Review of an Antibody Fv Designed Against a Trypsin Inhibitor ClTI-1-like Protein

Target, trypsin inhibitor ClTI-1-like from Syngnathinae (possibly one domain of it): MKLLVLFTSILLLAVTTQQVGAQSPGNEIEPACENYGTFCPKILNPVCGSDGQTYDNECILCQINGLKNTHVKVAHKGMCDP
Starting antibody Fv, heavy chain (HC) and light chain (LC): VH: QVQLQESGPGLVKPSETLSLTCTVSGGSIDYSGYYWGWIRQPPGKGLEWIGSIDYTEPTYYNPSLKSRVTISVDTSKNQFSLKMNSMTAADTAVYYCARAVKFITSAFGAGPPPIFNYWGQGTLVTVSS VL: QSALTQPPSVSGAPGQRVAISCTGSSANIGDEDSFHWYQQLPRTAPKLLIYGGSLRASGVPDRFSGSQSGTSASLVITGLQPEDEADYFCQSYDDSDDTVVFGTGTKVTVL

This is the structural model for those sequences.
């Protein structure tokens, strides 16, 4: 577990140092996961995760973080549409 | 800005195979956040989805066309392609390529149907003897 | 094969409100499936207008709104403008064979 966490942190640092002008890590927002229960609504209200993936809604992002023990944050509301 | 451009023949003889290519510029197709699709529109009629591909997942096809359609990706050229066998006059249409956003719906399932947010200009394909 | 039925045409005077229905024609369109709407101006490619039933795509004026209930959806244009004269297509999903389906299309005419 600790080695996996260190590996993912190094990967994130490598990405940010590679393309400094394109990224601003301080703009990401912690999802409000405390607001959600066990089940998520089937409502399309997308958020773009810090992993570059589009989630149906913030509840789904939170649920997956819990299930997969990941720490994806909210880059912005809406679809990831670079 | 992402741009998509269809290329290929405008005229195909009956029973022959249509080959179309979509060239993507301003973005990369080897990114797993998107599907790349083909949609067609017979003149004066509605839209019909042909199929969609992500190079990391199985290709998805309209069941009514599945037996004669192949969609493929060439990441080195930033292109994806459509082949459709056994063309008939009923296949005369404008063919569009499009990019769809892939949505994460669960930890374990395929996402919802694609939402096509960027389209090519379209290319008319006429099937005529 | 279209599982989504739209009226062939609707019309209105400038400034008026028009509504376009999109109705699932089979039990295979799920109650919770999202509906999307595309605008197709003459001789152009379709352009995403509304997604997820009610969300406006980037750059779409707020006079366009969408809603859905069950296997049906509606697109509403208020303050109708001459440039809104176009074909409008809904899109959803046929759960029975995992197929993207488009509606039959509605031509909006501005009088």
């Amino acid at each position: 577990m600790k080695l996996l966490v260190l590996f993912t942190s190094i990967l994130l640092l490598a990405v940010t140092t590679q393309q400094v002008g394109a990224q601003s890590p301080g703009n990401e927002i912690e999802p409000a996961c405390e607001n959600y229960g066990t089940f998520c609504p089937k409502i399309l209200n997308p958020v773009c995760g810090s992993d570059g993936q589009t989630y149906d809604n913030e509840c789904i992002l939170c649920q997956i973080n819990g299930l997969k023990n990941t720490h994806v944050k909210v880059a912005h509301k809406g679809m990831c549409d670079p | 800005q992402v741009q998509l451009q269809e290329s290929g023949p405008g005229l195909v003889k009956p029973s022959e195979t249509l080959s179309l290519t979509c060239t993507v510029s301003g973005g990369s197709i080897d990114y797993s956040g998107y599907y790349w699709g083909w949609i067609r529109q017979p003149p004066g009629k509605g839209l019909e989805w042909i199929g969609s591909i992500d190079y990391t997942e199985p290709t998805y096809y309209n069941p009514s066309l599945k037996s004669r359609v192949t969609i493929s990706v060439d990441t080195s050229k930033n292109q994806f392609s459509l082949k459709m066998n056994s063309m008939t006059a009923a296949d005369t249409a404008v063919y569009y390529c499009a990019r769809a956003v892939k949505f994460i719906t669960s930890a374990f399932g395929a996402g919802p149907p694609p939402i096509f947010n960027y389209w090519g200009q379209g290319t008319l394909v006429t099937v005529s003897s | 094969q279209s599982a989504l039925t739209q009226p062939p045409s609707v019309s209105g005077a400038p400034g008026q409100r028009v509504a376009i229905s999109c109705t699932g024609s089979s039990a295979n369109i799920g109650d919770e499936d999202s509906f999307h709407w595309y605008q197709q101006l003459p001789r152009t490619a379709p352009k995403l207008l509304i997604y997820g039933g009610s969300l406006r795509a980037s750059g779409v004026p707020d006079r366009f709104s969408g809603s859905q209930s069950g296997t049906s959806a509606s697109l509403v244009i208020t303050g109708l403008q001459p440039e809104d004269e176009a074909d409008y297509f809904c899109q959803s999903y046929d759960d029975s064979d995992d197929t993207v389906v488009f509606g039959t299309g509605t031509k909006v005419t501005v009088l």

Residues were numbered sequentially along each chain shown. The structures and outcomes were all computed; no binding was measured.

The site combined a mostly apolar surface around target Leu44, Pro46, Thr54 and Met79 with acidic Asp56 and Asp81, basic Lys42, and a helix carrying Ile60, Gln63, Ile64 and Leu67. In the starting model, the third HC loop did most of the work. HC Phe103 sat against Leu44, Pro46, Thr54, Asp56 and Met79, HC Ile104 paired backbone to backbone with Thr54 and Asp56, and HC Arg99 formed a salt bridge with Asp81. From the LC, Glu32 formed a salt bridge with Lys42, Tyr51 lay on Pro46 and Met79, and Leu55 lay on Pro46. Each round below was compared with the baseline, the best design up to that point.

1. Round 1 tested HC T105S + LC S54N, and predicted binding was improved, so both mutations entered the baseline. HC Thr105, in the third HC loop, had rested against target Asp56; Ser105 hydrogen-bonded to it instead. Serine's smaller size may have made that easier. LC residue 54 had no steady target contact before or after, and HC Asn117 lost its hydrogen bond to target Asp81. The pair was not separated.

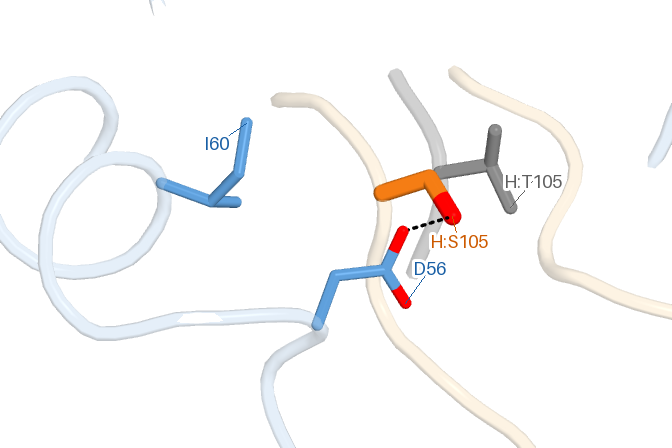
HC T105S with target Asp56 and Ile60, the old side chain in gray, the new one in orange and the target in blue, with the old binder laid onto the new pose. In every panel, a dashed line is a polar contact in that particular model; the discussion ignores those that don't recur across predictions.

2. Round 2 combined HC Y31N, in the first HC loop, with HC P114K, in the third. The design was predicted to bind better and became the baseline. Neither position held a steady target contact in the models before or after, so the contacts did not explain the gain. The mutations brought a smaller polar side chain and a positive charge, but their separate effects were unknown.

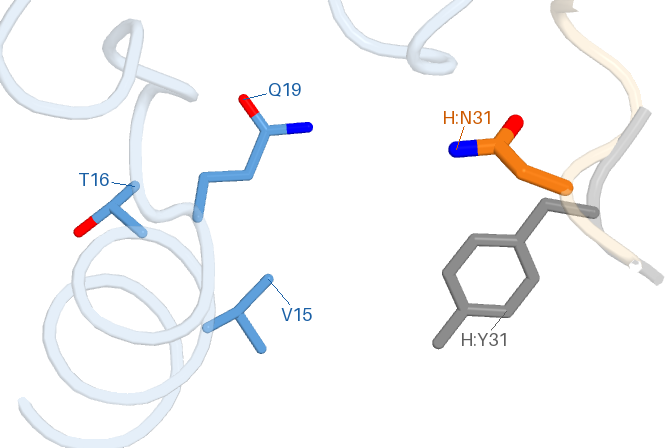
HC Y31N with target Val15, Thr16 and Gln19.

3. Round 3 paired HC N117G with LC Y51E; predicted binding was reduced and the baseline stood. LC Tyr51, a framework residue, had covered target Pro46 and Met79, while Glu51 kept only Met79. A charged side chain was probably a poorer partner for apolar Pro46. HC Asn117 had only light contact with target Met79 and Asp81, and Gly117 had only light contact with Pro82. New contacts from HC Tyr34 to Asp81 and HC Val101 to Pro82 did not make up the difference.

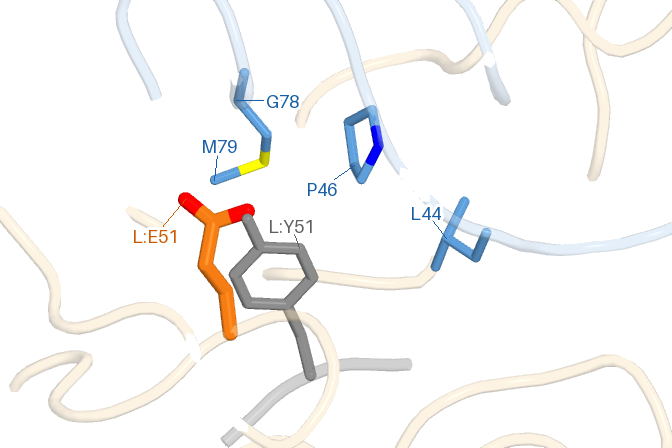
LC Y51E with target Leu44, Pro46, Gly78 and Met79.

4. With HC S105I + HC I115Y, round 4 was predicted to bind much worse, and the baseline was kept. HC Ser105 gave up its hydrogen bond to target Asp56, and Ile105 only grazed Asp56 and Ile60. Isoleucine's side chain cannot hydrogen-bond, a likely part of the problem. HC Tyr115 settled more firmly on target Met79 than Ile115 had, and HC Lys114 gained a salt bridge with Asp56, yet neither rescued the design. LC Tyr51 also lost Met79.

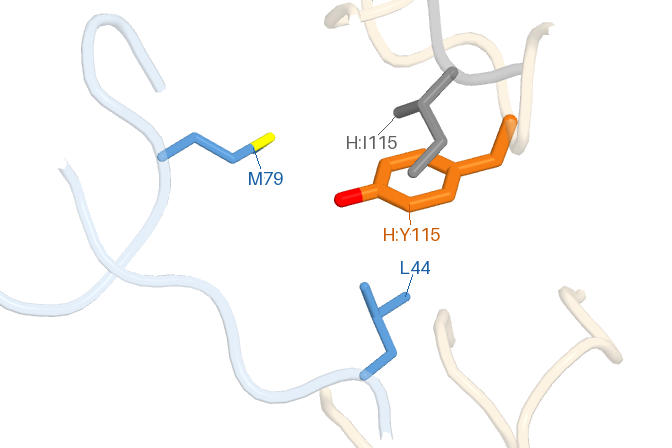
HC I115Y with target Leu44 and Met79.

5. Round 5 introduced LC L55K + LC D98N. Predicted binding was essentially unchanged, so neither mutation was carried forward. LC Leu55, in the second LC loop, had lightly touched target Leu44, Asn45 and Pro46. Lys55 lay against Asn45 and Pro46 and hydrogen-bonded to the backbone of Leu44, perhaps because its chain is longer. LC residue 98 had no steady target contact either way. More contacts did not bring a better prediction.

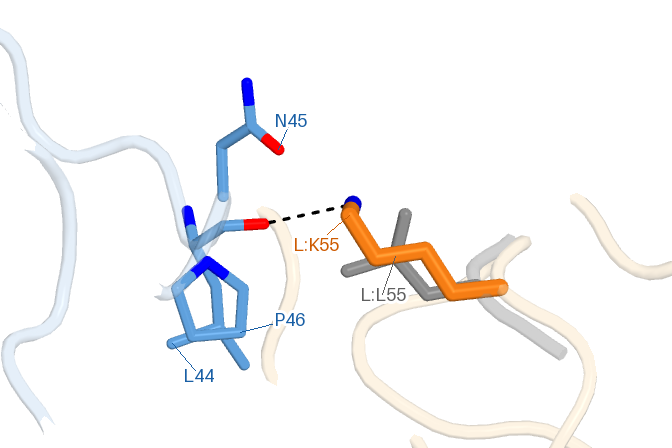
LC L55K with target Leu44, Asn45 and Pro46.

6. Round 6 joined HC A107I, LC G30E and LC D33N; the design was predicted to bind better, and all three mutations entered the baseline. HC Ala107 had barely reached the target helix, whereas Ile107 sat against Gln63 and Leu67, plausibly because it offers more apolar surface. LC Asn33, in the first LC loop, hydrogen-bonded to target Asn45 and to the backbone of Leu44, where Asp33 had made only light contact. LC residue 30 touched nothing steadily. HC Lys114 also formed a salt bridge with target Asp56. No single mutation could be credited.

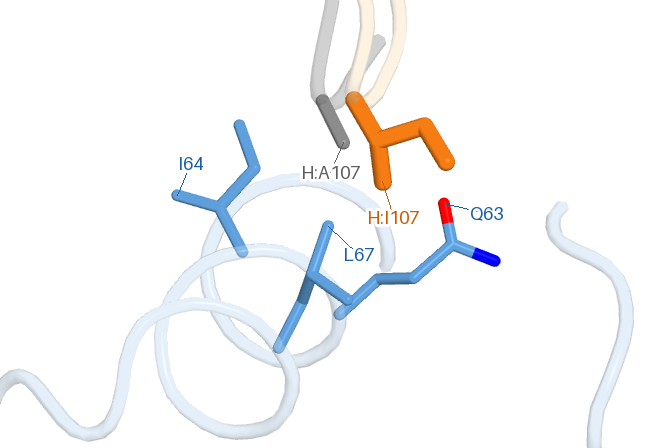
HC A107I with target Gln63, Ile64 and Leu67.

7. Round 7 tried HC I104L + LC N33Y, and predicted binding was greatly reduced, leaving the baseline in place. The whole pose shifted. HC Leu104 kept the backbone pairing with target Thr54 and Asp56, but LC Tyr33 replaced Asn33's hydrogen bonds with packing against Lys42, Ile43 and Leu44. Tyrosine is much larger than asparagine and may have forced the shift. The HC Lys114 salt bridge with Asp56 disappeared too.

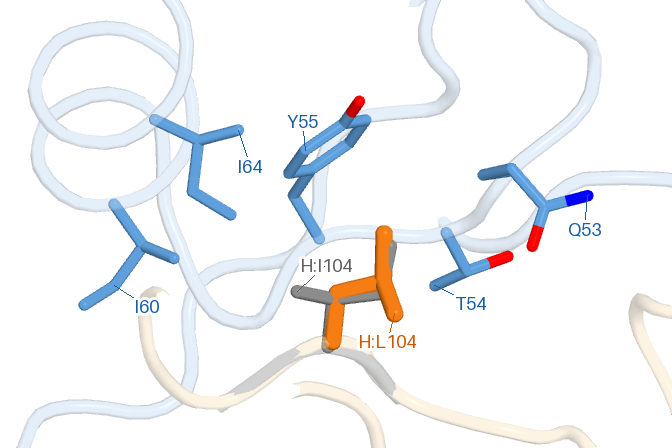
HC I104L with target Gln53, Thr54, Tyr55, Ile60 and Ile64.

8. Round 8 made three mutations, HC F103I + HC N117D + LC Y51K. The result was predicted to bind much worse, and the baseline did not move. HC Ile103 still met target Leu44, Thr54 and Asp56 but lost Pro46 and Met79, probably because it is smaller than phenylalanine. HC Asp117 lost Asn117's contacts with Met79 and the Asp81 backbone. LC Lys51 kept Met79 but gave up Gly78 and Pro82. The damage could not be assigned to one position.

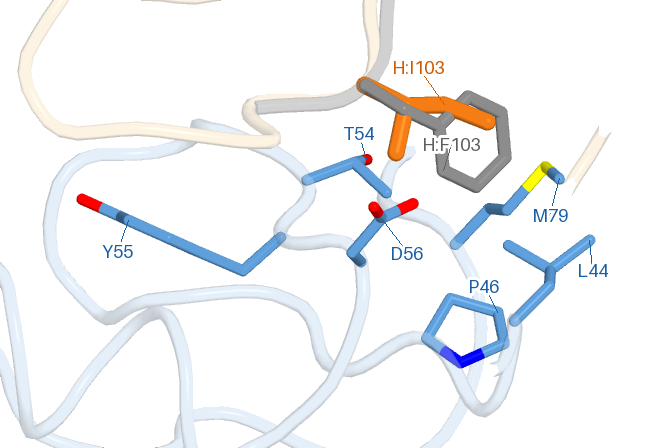
HC F103I with target Leu44, Pro46, Thr54, Tyr55, Asp56 and Met79.

9. For HC R99A + HC S105R in round 9, predicted binding was reduced and the baseline was retained. HC Arg99 had held target Asp81 through a salt bridge; uncharged Ala99 could not, which likely contributed. HC Arg105 replaced Ser105's hydrogen bond to target Asp56 with slight contact there and at Ile60, despite carrying the opposite charge to Asp56. HC Tyr34 and HC Asn117 also lost their hydrogen bonds to Asp81.

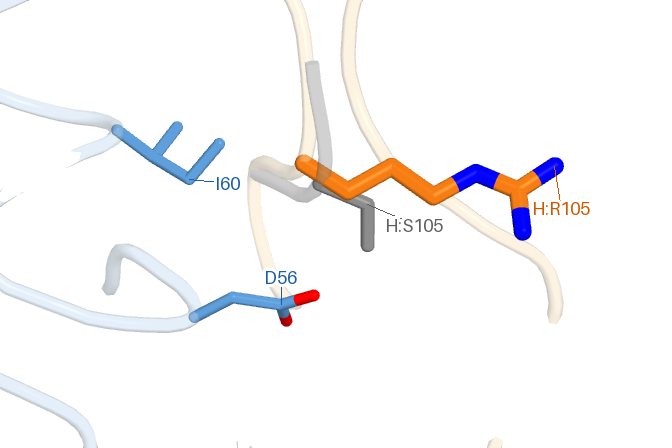
HC S105R with target Asp56 and Ile60, with the old binder laid onto the new pose.

10. Round 10 brought in HC I104T + HC Y118N and was predicted to bind worse than the baseline, which therefore stayed. HC Thr104 kept its backbone pairing with target Thr54 and Asp56 and its packing on Tyr55, and even added a hydrogen bond to Gln53. HC Tyr118 had lightly touched target Asp81; Asn118 did not, perhaps because it is smaller. That small loss, together with LC Leu55 leaving Pro46, only partly accounted for the result.

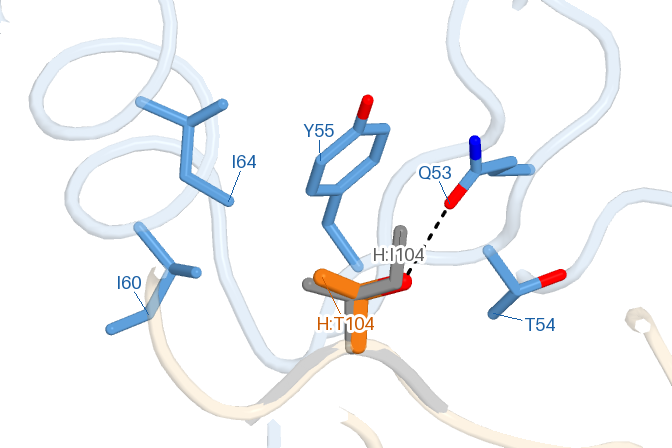
HC I104T with target Gln53, Thr54, Tyr55, Ile60 and Ile64.

11. Round 11 combined HC S106D with LC E32L; predicted binding was reduced, and the baseline held. LC Glu32 had rested on target Ile43 and paired backbone to backbone with Leu44, but Leu32 had no steady target contact. LC Asn33 lost its hold on Leu44 as well, and new contacts from LC Ser34 did not compensate. HC residue 106 only brushed target Ile60 and Ile64 in both models, so the disturbed LC loop was the likelier cause, though this was not isolated.

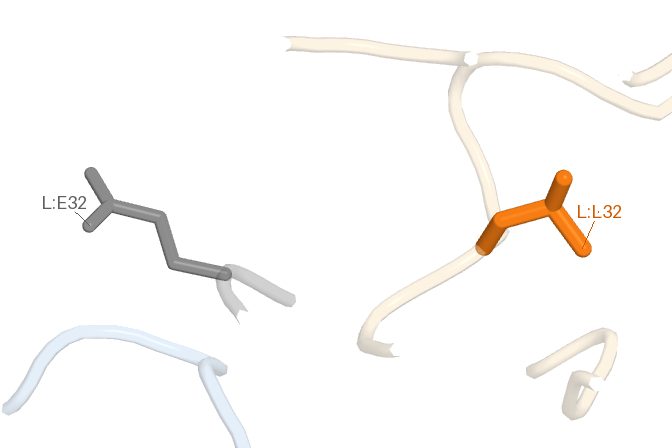
LC E32L with the old binder laid onto the new pose; no target residue is close enough to be drawn.

12. In round 12, HC I104R + LC L55Y was predicted to bind worse, and the baseline remained. Most visible contacts survived or grew: HC Arg104 kept the backbone pairing and Tyr55 while adding target Ile64, and LC Tyr55 added Asn45 and Gly78 to Pro46 and Lys77. HC Tyr34 did lose its hydrogen bond to target Asp81. The contacts explained little of the drop; placing a charge where apolar isoleucine had been may have carried a cost.

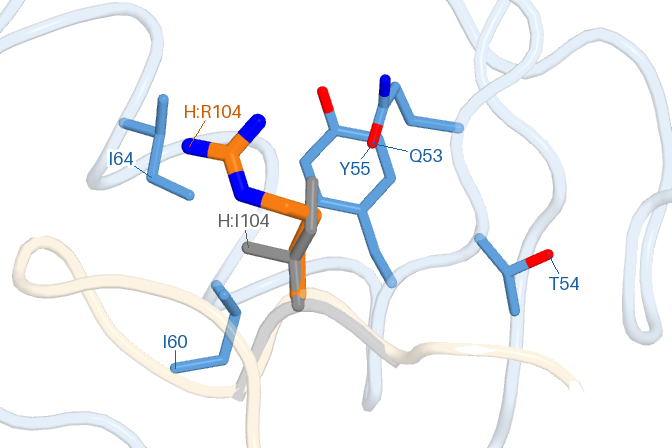
HC I104R with target Gln53, Thr54, Tyr55, Ile60 and Ile64.

13. Round 13 tested HC F103Y + HC N117R. Predicted binding fell, and neither mutation was adopted. HC Tyr103 stayed on target Leu44, Pro46, Thr54 and Asp56 but lost Met79; its added polar hydroxyl may suit this largely apolar surface less well. HC Arg117 left Met79 and the Asp81 backbone for Pro82, where it packed and hydrogen-bonded to the backbone. HC Tyr34 again lost Asp81.

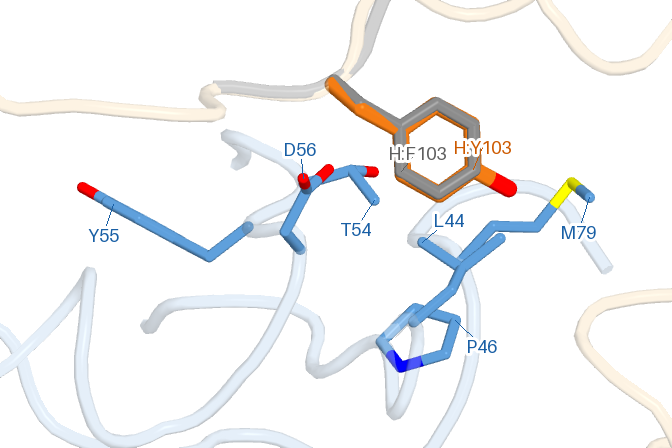
HC F103Y with target Leu44, Pro46, Thr54, Tyr55, Asp56 and Met79.

14. Round 14 carried HC S106I + LC N33K and was predicted to bind far worse, so the baseline was unchanged. LC Lys33 lost every steady contact Asn33 had made with target Leu44 and Asn45, and neighboring LC Glu32 lost its backbone pairing with Leu44. Lysine's longer side chain may not have fitted where asparagine did. HC Ile106 still had only light contact, now with target Ile64 alone.

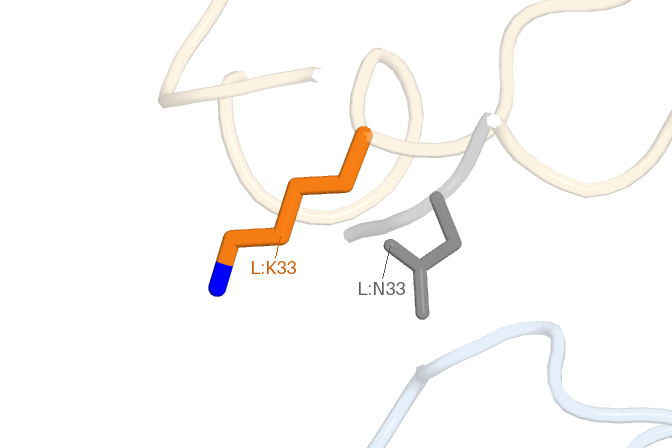
LC N33K with the old binder laid onto the new pose; no target residue is close enough to be drawn.

15. Round 15 put together HC F103A, HC S106D and HC I107L; predicted binding was sharply reduced and the baseline was not replaced. HC Ala103 kept only target Thr54, losing Leu44, Pro46, Asp56 and Met79, presumably because its side chain is so small. HC Leu107 still rested on Gln63 and Leu67, and HC Asp106 still only brushed Ile60 and Ile64. The contacts therefore pointed mainly to position 103, without isolating it.

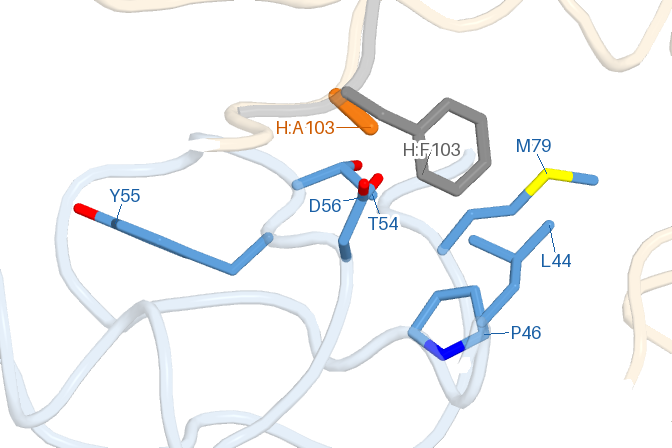
HC F103A with target Leu44, Pro46, Thr54, Tyr55, Asp56 and Met79.

The best design overall was the baseline set in round 6, predicted to bind far better than the start. It carried HC Y31N, T105S, A107I and P114K, and LC G30E, D33N and S54N.

Final antibody Fv, HC and LC: VH: QVQLQESGPGLVKPSETLSLTCTVSGGSIDNSGYYWGWIRQPPGKGLEWIGSIDYTEPTYYNPSLKSRVTISVDTSKNQFSLKMNSMTAADTAVYYCARAVKFISSIFGAGPPKIFNYWGQGTLVTVSS VL: QSALTQPPSVSGAPGQRVAISCTGSSANIEDENSFHWYQQLPRTAPKLLIYGGNLRASGVPDRFSGSQSGTSASLVITGLQPEDEADYFCQSYDDSDDTVVFGTGTKVTVL

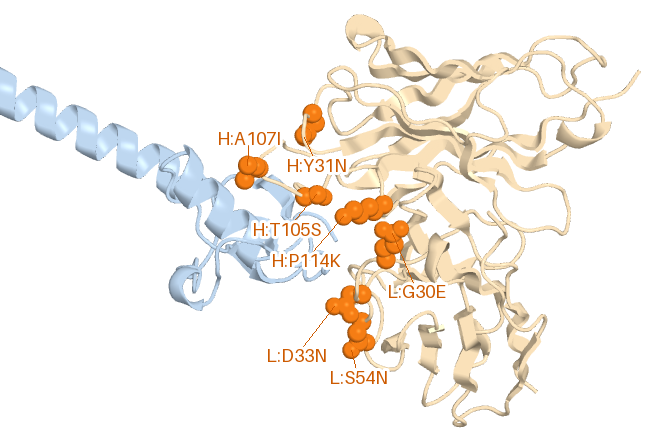
The whole final complex, with the target in pale blue, the binder in pale orange, and side chains that differ from the start as orange spheres.

What this target wants from a binder, as far as the predictions show, is a large apolar aromatic at HC 103, seated among target Leu44, Pro46, Thr54, Asp56 and Met79. Isoleucine, tyrosine and alanine there all came with losses, though always alongside other mutations. The predictions also favored isoleucine at HC 104; leucine, threonine and arginine kept the backbone pairing yet appeared only in weaker designs.

Near the acidic residues, they favored arginine at HC 99 for Asp81 and a small hydroxyl side chain at HC 105 for Asp56, with serine ahead of threonine and both isoleucine and arginine in weaker designs. Lysine at HC 114 could also pair with Asp56, but its own contribution was not isolated. Asparagine at HC 117 was preferable to the glycine, aspartate or arginine tried in combination. Against the helix, isoleucine at HC 107 accompanied a gain, and leucine kept the same contacts.

On the LC side, the predictions favored asparagine at 33, glutamate at 32 and tyrosine at 51. Larger side chains at 33 and charged ones at 51 are best avoided. LC 55 looked more tolerant: lysine came out about level with leucine. Since nearly every round mixed mutations, testing them singly would be the most useful next step, and a longer list of contacts should not be taken as evidence of a better binder.